Client: A glutamate sits among tyrosines on a strand of my target, an AraC effector-binding domain-containing protein from Bacteroidales. How does my minibinder meet it?

The target is: MGKISEIMLLKQPEHAALVVEVQTDMQGMPKAIGENFVAIDTLFKEQNEITTDIPFVEYPEFENLNEQNIRMIIGLKSSEKLQGKGNIRSIIVPERKILYCLHRGNYNELAALYNEMMGWIKANGYQGTGTSIEYYYTGPDVPEEEQVTRVEMPLK

The starting binder is: MTIKAWKFGLESFLEIVIGYSEKDADDVVSDLVKEAQEEAKSTDDKSKDAIIALISKFRRYMGKLAREPGGLTRVQKAAVIILASPLMKLV

This is the structural model for those sequences.
């Protein structure tokens, strides 16, 4: 299993999202992830809005992740800028260049894709922002070897 | 980071995301912890391998729930998958 698309350089249009920034250690992750996704989903329902894409997690300091300092931005895209609530921020992401690839397989195989995408960035004269974004097409009801993940890496 | 801390976190996840009672969450996760510790018993890094096994077993448990009538929402499914993701990045 591995790449199921080419590694593509794309211009990602401006878009809106509701997001929450999470900073936690490993043991705090289950609660933090659970609480924040439920809160964002609830806020969509309260505003009678639906999402325009599948759920995502952004790792804004991807290369600096460690067991004591896991920084994530959890989010759901929206068709227009919505109203935030508490720590749920409503954001506009400006148009930007991204490197894009689809992956099929176990999550432990994603490291190879990440290395290949970072190598592509260097080989083609680009510079990444240090951010990686994962979109999860499949859930736990799908076997690990059949999991589909979209990986995006914004470029400077 | 310990398997005890992960047990507490996964119980909280079931209560918050799925709506389990404290007792039901404890019953489920305690069984998964026991299974994970048994699986990791003969490995070189028992503590780390037990945590990895626990997360894998929890994912499989959630897969069973997702396949039941009523299932899980897309957001609930994503929350489970994201839970496992940072381990792969930190290894």
């Amino acid at each position: 299993m591995g790449k199921i698309s080419e590694i593509m350089l794309l211009k990602q249009p401006e878009h809106a999202a509701l997001v929450v920034e999470v900073q936690t250690d490993m043991q705090g992750m289950p609660k933090a992830i659970g609480e924040n996704f439920v809160a964002i989903d609830t806020l969509f329902k309260e505003q009678n809005e639906i999402t325009t894409d599948i759920p995502f997690v952004e790792y804004p300091e991807f290369e600096n992740l460690n067991e004591q300092n896991i920084r994530m931005i959890i989010g759901l895209k929206s068709s227009e800028k919505l109203q935030g609530k508490g720590n749920i921020r409503s954001i506009i992401v400006p148009e930007r260049k991204i490197l894009y690839c689809l992956h099929r397989g176990n999550y432990n195989e994603l490291a190879a894709l990440y290395n290949e995408m970072m190598g592509w960035i260097k080989a083609n004269g680009y510079q990444g922002t240090g951010t990686s974004i994962e979109y999860y097409y499949t859930g736990p009801d799908v076997p690990e070897e059949e999991q589909v993940t979209r990986v995006e890496m914004p470029l400077k | 980071m310990t398997i005890k801390a992960w047990k507490f976190g996964l119980e909280s996840f079931l209560e918050i995301v799925i709506g389990y009672s404290e007792k039901d969450a404890d019953d489920v996760v305690s069984d998964l912890v026991k299974e994970a510790q048994e699986e990791a018993k003969s490995t070189d890094d028992k503590s780390k391998d037990a945590i990895i096994a626990l997360i894998s077993k929890f994912r499989r448990y959630m897969g069973k729930l997702a396949r039941e009538p009523g299932g899980l929402t897309r957001v609930q499914k994503a929350a489970v998958i994201i839970l496992a993701s940072p381990l792969m990045k930190l290894v």

Consultant: That is target Glu134, which forms a salt bridge with Lys89 on binder helix 4. The same helix covers target Phe37 and Tyr136, while helix 1 lies against target Pro30 and helix 3 meets the target loop around Pro140. All structures and outcomes here are computed predictions, with no binding measured. Each variant is compared with the reference, the best design so far.

Client: Is A66K bad news for binding?

Consultant: Yes, predicted binding suffers badly. Binder Ala66, in helix 3, rests against target Asp141. Lysine offers a complementary charge, yet the variant has no reliable pose, perhaps for lack of room.

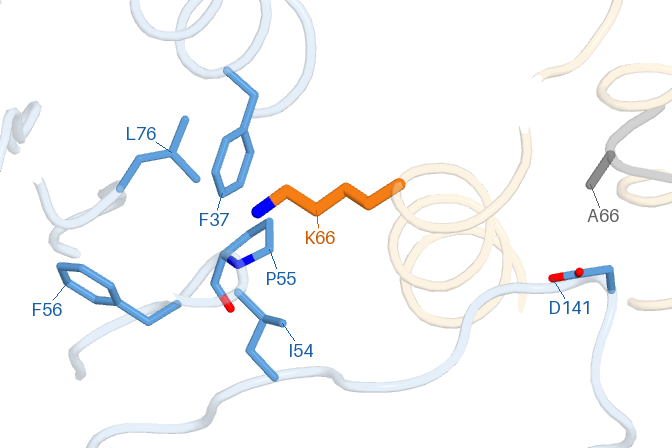
A66K overlaid on the reference pose, with the old side chain gray, the new one orange, and target residues including Pro55 and Asp141 blue. Each close-up shows one of several predicted models, with close polar atoms joined by dashes; the text goes by what most predictions agree on, which may be fewer bonds.

Client: Any binding benefit from F13W?

Consultant: None, it's a large predicted liability. Binder Phe13, in helix 1, lies on target Pro30 and Gly34. With tryptophan the binder cannot be placed confidently, suggesting the larger ring fits poorly.

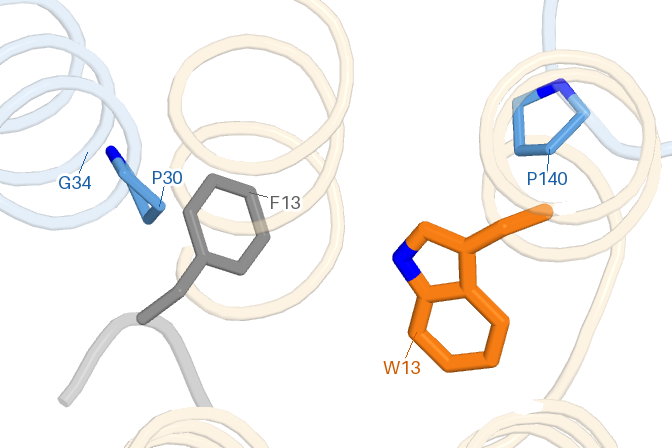
F13W overlaid on the reference pose, near target Pro30 and Gly34.

Client: Up, down or flat: how does A79W affect binding?

Consultant: Down sharply, in the prediction. Binder Ala79, in helix 4, grazes target Ile33 and Phe37. Tryptophan holds no steady contact, and binder Arg59 loses target Pro140, so the bulk probably disturbs the surrounding fit.

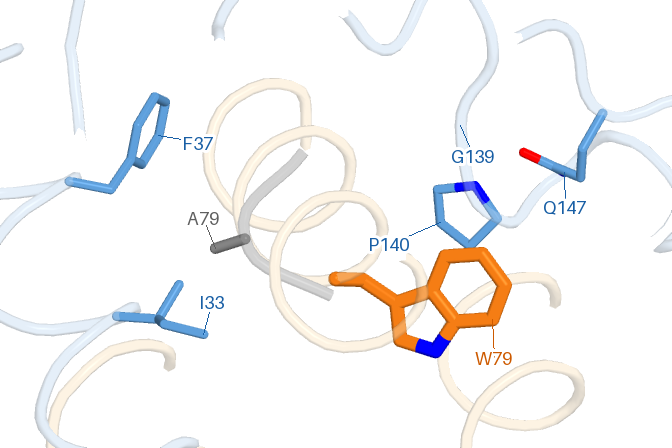
A79W with target Ile33, Phe37 and Pro140.

Client: Is F13H with R59M bad news?

Consultant: Yes, modelled binding suffers greatly, with no dependable pose. Histidine makes binder position 13 more polar, and methionine cannot reproduce binder Arg59's hydrogen bond to the target Val142 backbone. Either substitution could be responsible.

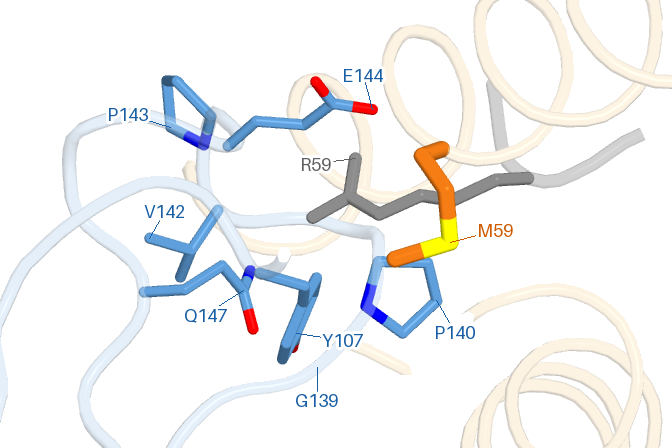
R59M overlaid on the reference pose, near target Pro140, Val142 and Glu144.

Client: Any benefit from W6L?

Consultant: Yes, a predicted benefit, and this becomes the reference. Binder Trp6 lies against target Met26 and Pro30, whereas leucine has no stable contact. Hydrogen bonds appear from the binder Met1 backbone to target Glu67 and from binder Ser56 to target Glu144. Removing the large ring may let the binder settle differently.

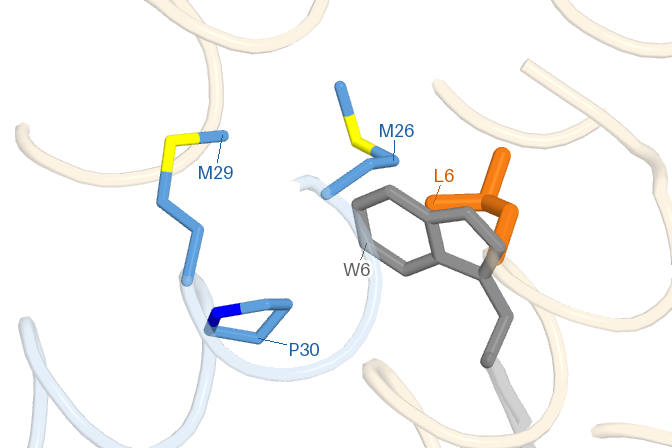
W6L with target Met26, Met29 and Pro30.

Client: Up, down or flat for F13N with S56E?

Consultant: Far down, as predicted, with no trustworthy pose. Asparagine removes the binder's ring from target Pro30, while glutamate puts a negative charge beside target Glu144. Both are plausible causes.

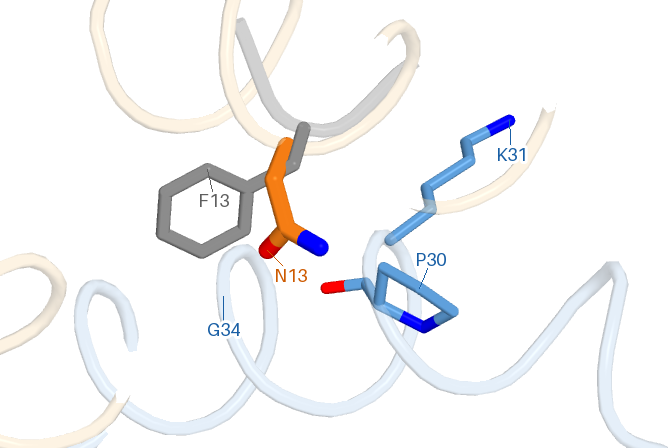
F13N overlaid on the reference pose, near target Pro30, Lys31 and Gly34.

Client: Real talk, is I81P bad news?

Consultant: No, good news: predicted binding rises greatly, making this the reference. Binder Ile81 touches target Tyr136, Gly139 and Pro140; proline sits against target Tyr107 and Tyr136, and binder Ile82 gains target Ile74. Proline often disrupts helices, but here in helix 4 its compact ring seems to suit the tyrosines.

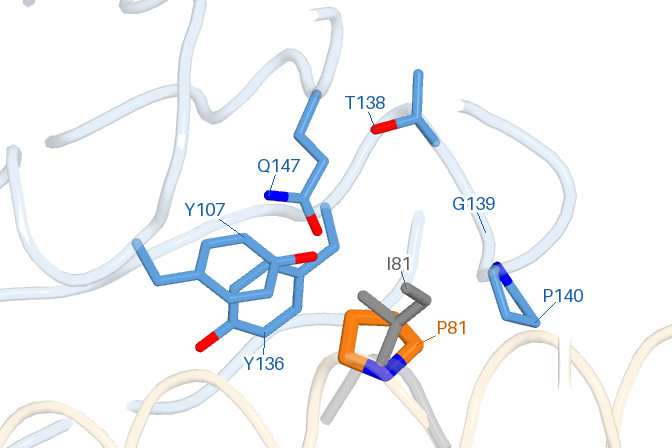
I81P with target Tyr107, Tyr136 and Pro140.

Client: Any benefit from G63E with K89F?

Consultant: None, the pair is a major predicted liability and leaves the pose uncertain. Phenylalanine cannot form binder Lys89's salt bridge to target Glu134, and glutamate at binder position 63 may crowd or repel target Asp141. Their effects can't be separated.

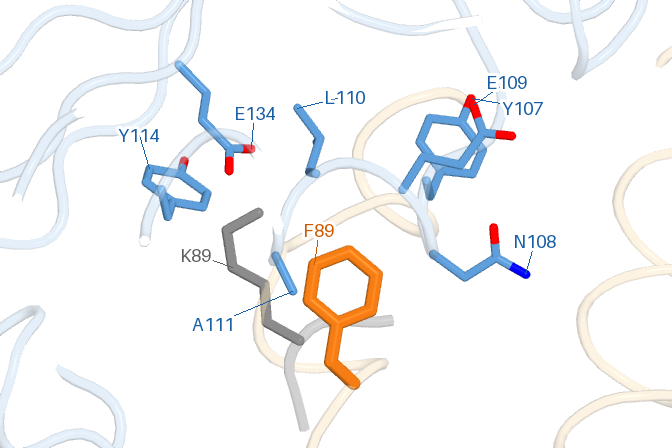
K89F with target Tyr107, Tyr114 and Glu134.

Client: Up, down or flat for K77I with I82M?

Consultant: Flat, by prediction. Binder position 77 only skims the target's Pro140 loop either way. Binder Met82 keeps isoleucine's hydrophobic partners, including target Phe37, Val57 and Ile74, and adds target Pro55 without evident gain.

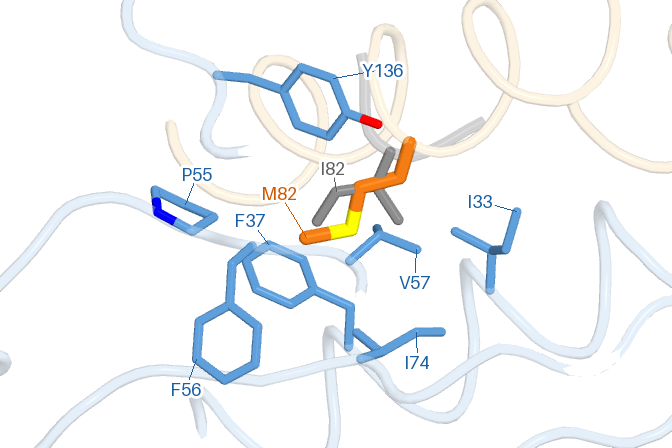
I82M with target Phe37, Pro55, Val57 and Ile74.

Client: Is G9K bad news?

Consultant: Yes, predicted binding suffers heavily. Binder Gly9, in helix 1, hardly reaches the target, while lysine meets target Met26, Gln27 and Pro30. However, binder Arg59 loses hydrogen bonds to target Gly139 and Gln147, so the long, charged side chain may shift the binder.

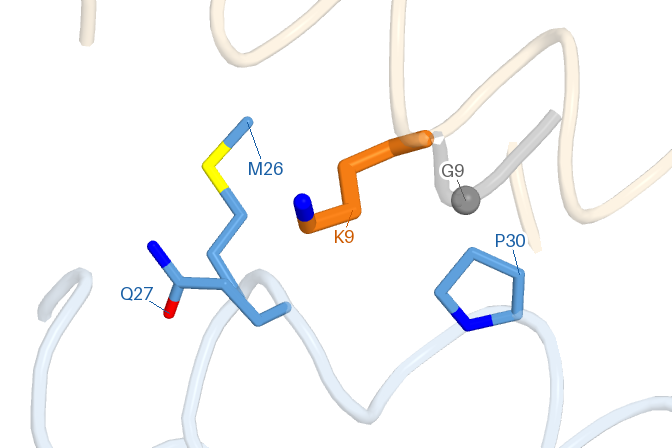
G9K with target Met26, Gln27 and Pro30.

Client: Any benefit from M1Y with F8S?

Consultant: No benefit, no harm predicted. Binder Tyr1 still touches target Met26, while binder Ser8 largely gives up phenylalanine's contact with target Gln27. Both positions seem tolerant.

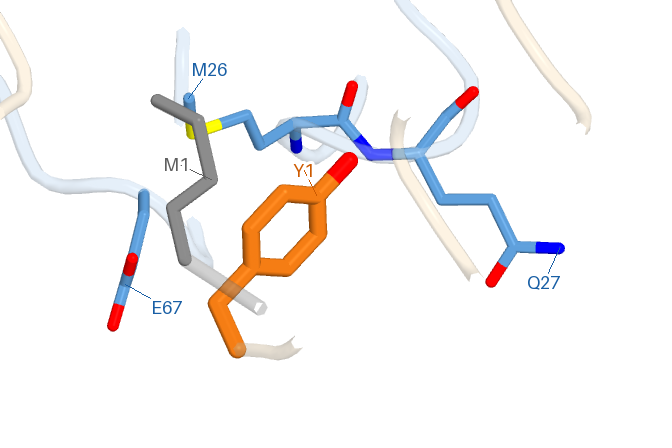
M1Y with target Met26, Gln27 and Glu67.

Client: Up, down or flat for S85I?

Consultant: Steeply down, as modelled. Binder Ser85, in helix 4, sits against target Tyr107 and Tyr136 and hydrogen-bonds to target Glu134. Isoleucine loses that bond and puts hydrocarbon against the charged group, probably a costly exchange.

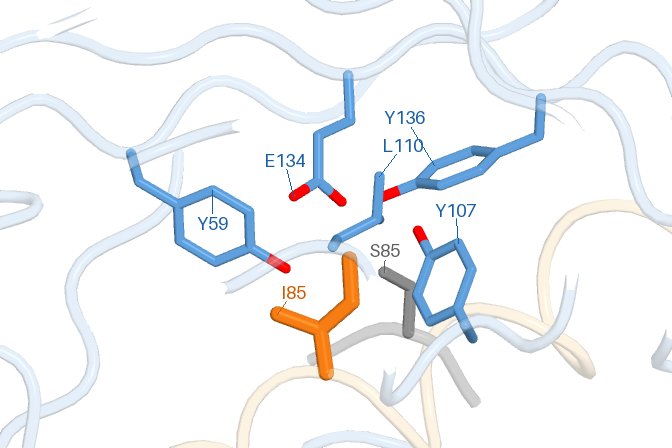
S85I with target Tyr107, Glu134 and Tyr136.

Client: Is G9V with A79T bad news?

Consultant: No, predicted binding rises, and both substitutions enter the reference. Two marginal contacts fill out: binder Val9 rests on target Met26 and Pro30, and binder Thr79 on target Ile33 and Phe37. Modest branched side chains may fit where lysine and tryptophan don't, though neither substitution earns separate credit.

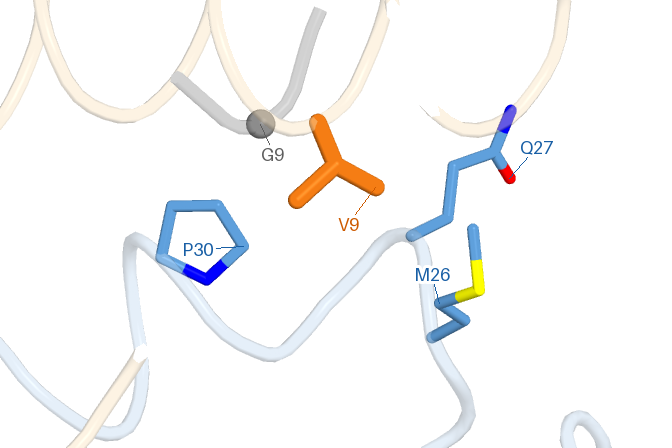
G9V with target Met26, Gln27 and Pro30.

Client: Any benefit from M62A with M88F?

Consultant: Neither benefit nor harm is predicted. Binder position 62 still meets target Pro140, and binder position 88 keeps target Tyr107 and Asn108. The unchanged partners may explain the tie.

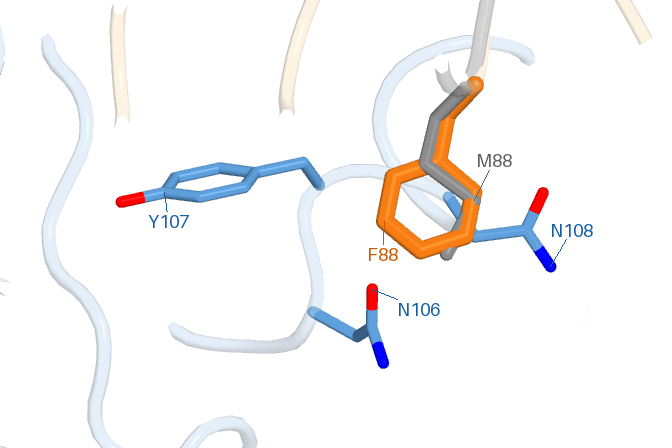
M88F with target Asn106, Tyr107 and Asn108.

Client: Up, down or flat for F8K with S56N?

Consultant: Flat, as computed. Binder Lys8 only brushes target Gln27, where phenylalanine rests against it. Binder position 56 switches its hydrogen bond from target Glu144 to target Asn106.

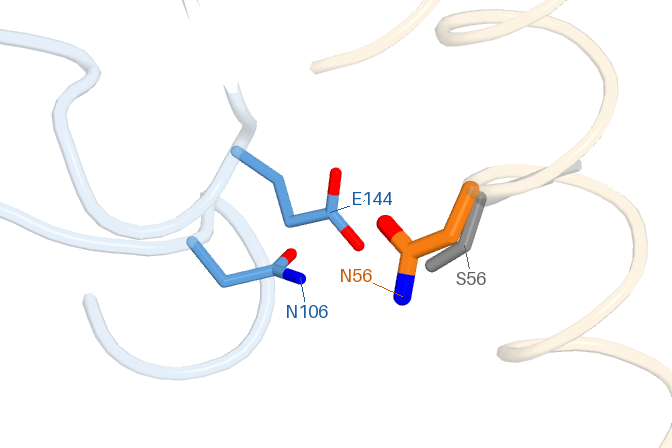
S56N with target Asn106 and Glu144.

Client: Is A5L with R60N bad news?

Consultant: No, the prediction is neutral. Binder Leu5 reaches target Met26 and Gln27 more fully than alanine, while binder Asn60 gives up arginine's salt bridge to target Glu144. These may cancel, or both may matter little.

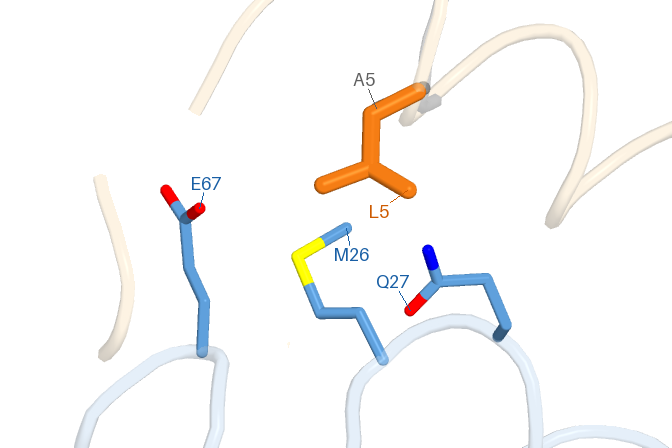
A5L with target Met26, Gln27 and Glu67.

Client: Any benefit from V9I?

Consultant: No expected benefit, and no harm. Binder Ile9 touches target Met26 and Pro30 just as valine does, so the extra carbon finds no new partner.

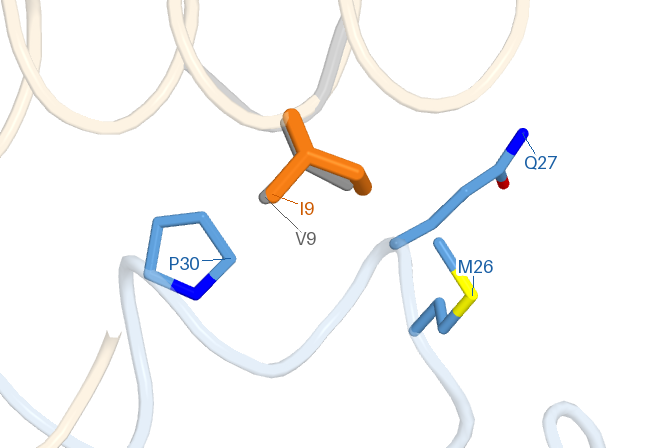
V9I with target Met26, Gln27 and Pro30.

Client: Up, down or flat for S56N alone?

Consultant: Predicted flat. Binder Asn56 again hydrogen-bonds to target Asn106 instead of Glu144, though it still touches the latter. It looks like an even trade.

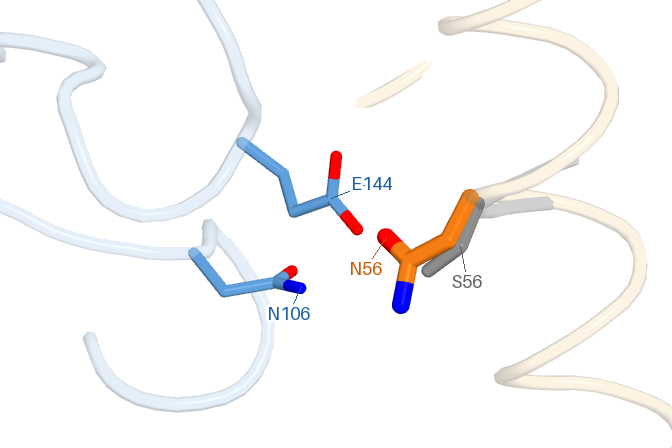
S56N on its own, with target Asn106 and Glu144.

Client: Which design ranks best overall?

Consultant: The one carrying W6L, G9V, A79T and I81P. It ranks far above the start, with a confidently predicted interface.

Its sequence is: MTIKALKFVLESFLEIVIGYSEKDADDVVSDLVKEAQEEAKSTDDKSKDAIIALISKFRRYMGKLAREPGGLTRVQKATVPILASPLMKLV

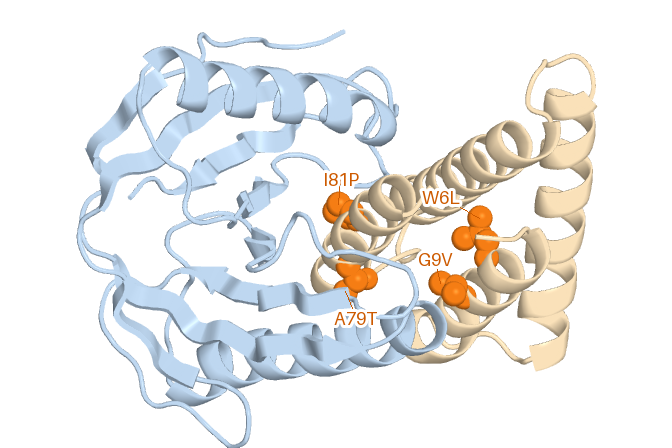
The whole final complex, target pale blue and binder pale orange, with side chains that differ from the start as orange spheres.

Client: So what does this target want from a binder?

Consultant: The predictions favor an interface centered on binder helix 4. Binder Pro81 meets target Tyr107 and Tyr136, and a hydrophobic residue at binder position 82 covers target Phe37, Val57 and Ile74. Binder Ser85 and Lys89 give target Glu134 polar partners, with the cleaner evidence for serine.

Around that core, they favor binder Phe13 on target Pro30, valine or isoleucine at binder position 9, and small residues at binder positions 66 and 79. Binder Arg59 holds the target loop at Val142, although its contribution is never isolated. Binder positions 1, 8, 62 and 88 appear more forgiving.

On the binder, they disfavor tryptophan at 6, 13 or 79, lysine at 9 or 66, and isoleucine at 85. Glutamate facing target Asp141 or Glu144 is also suspect, though only from paired substitutions.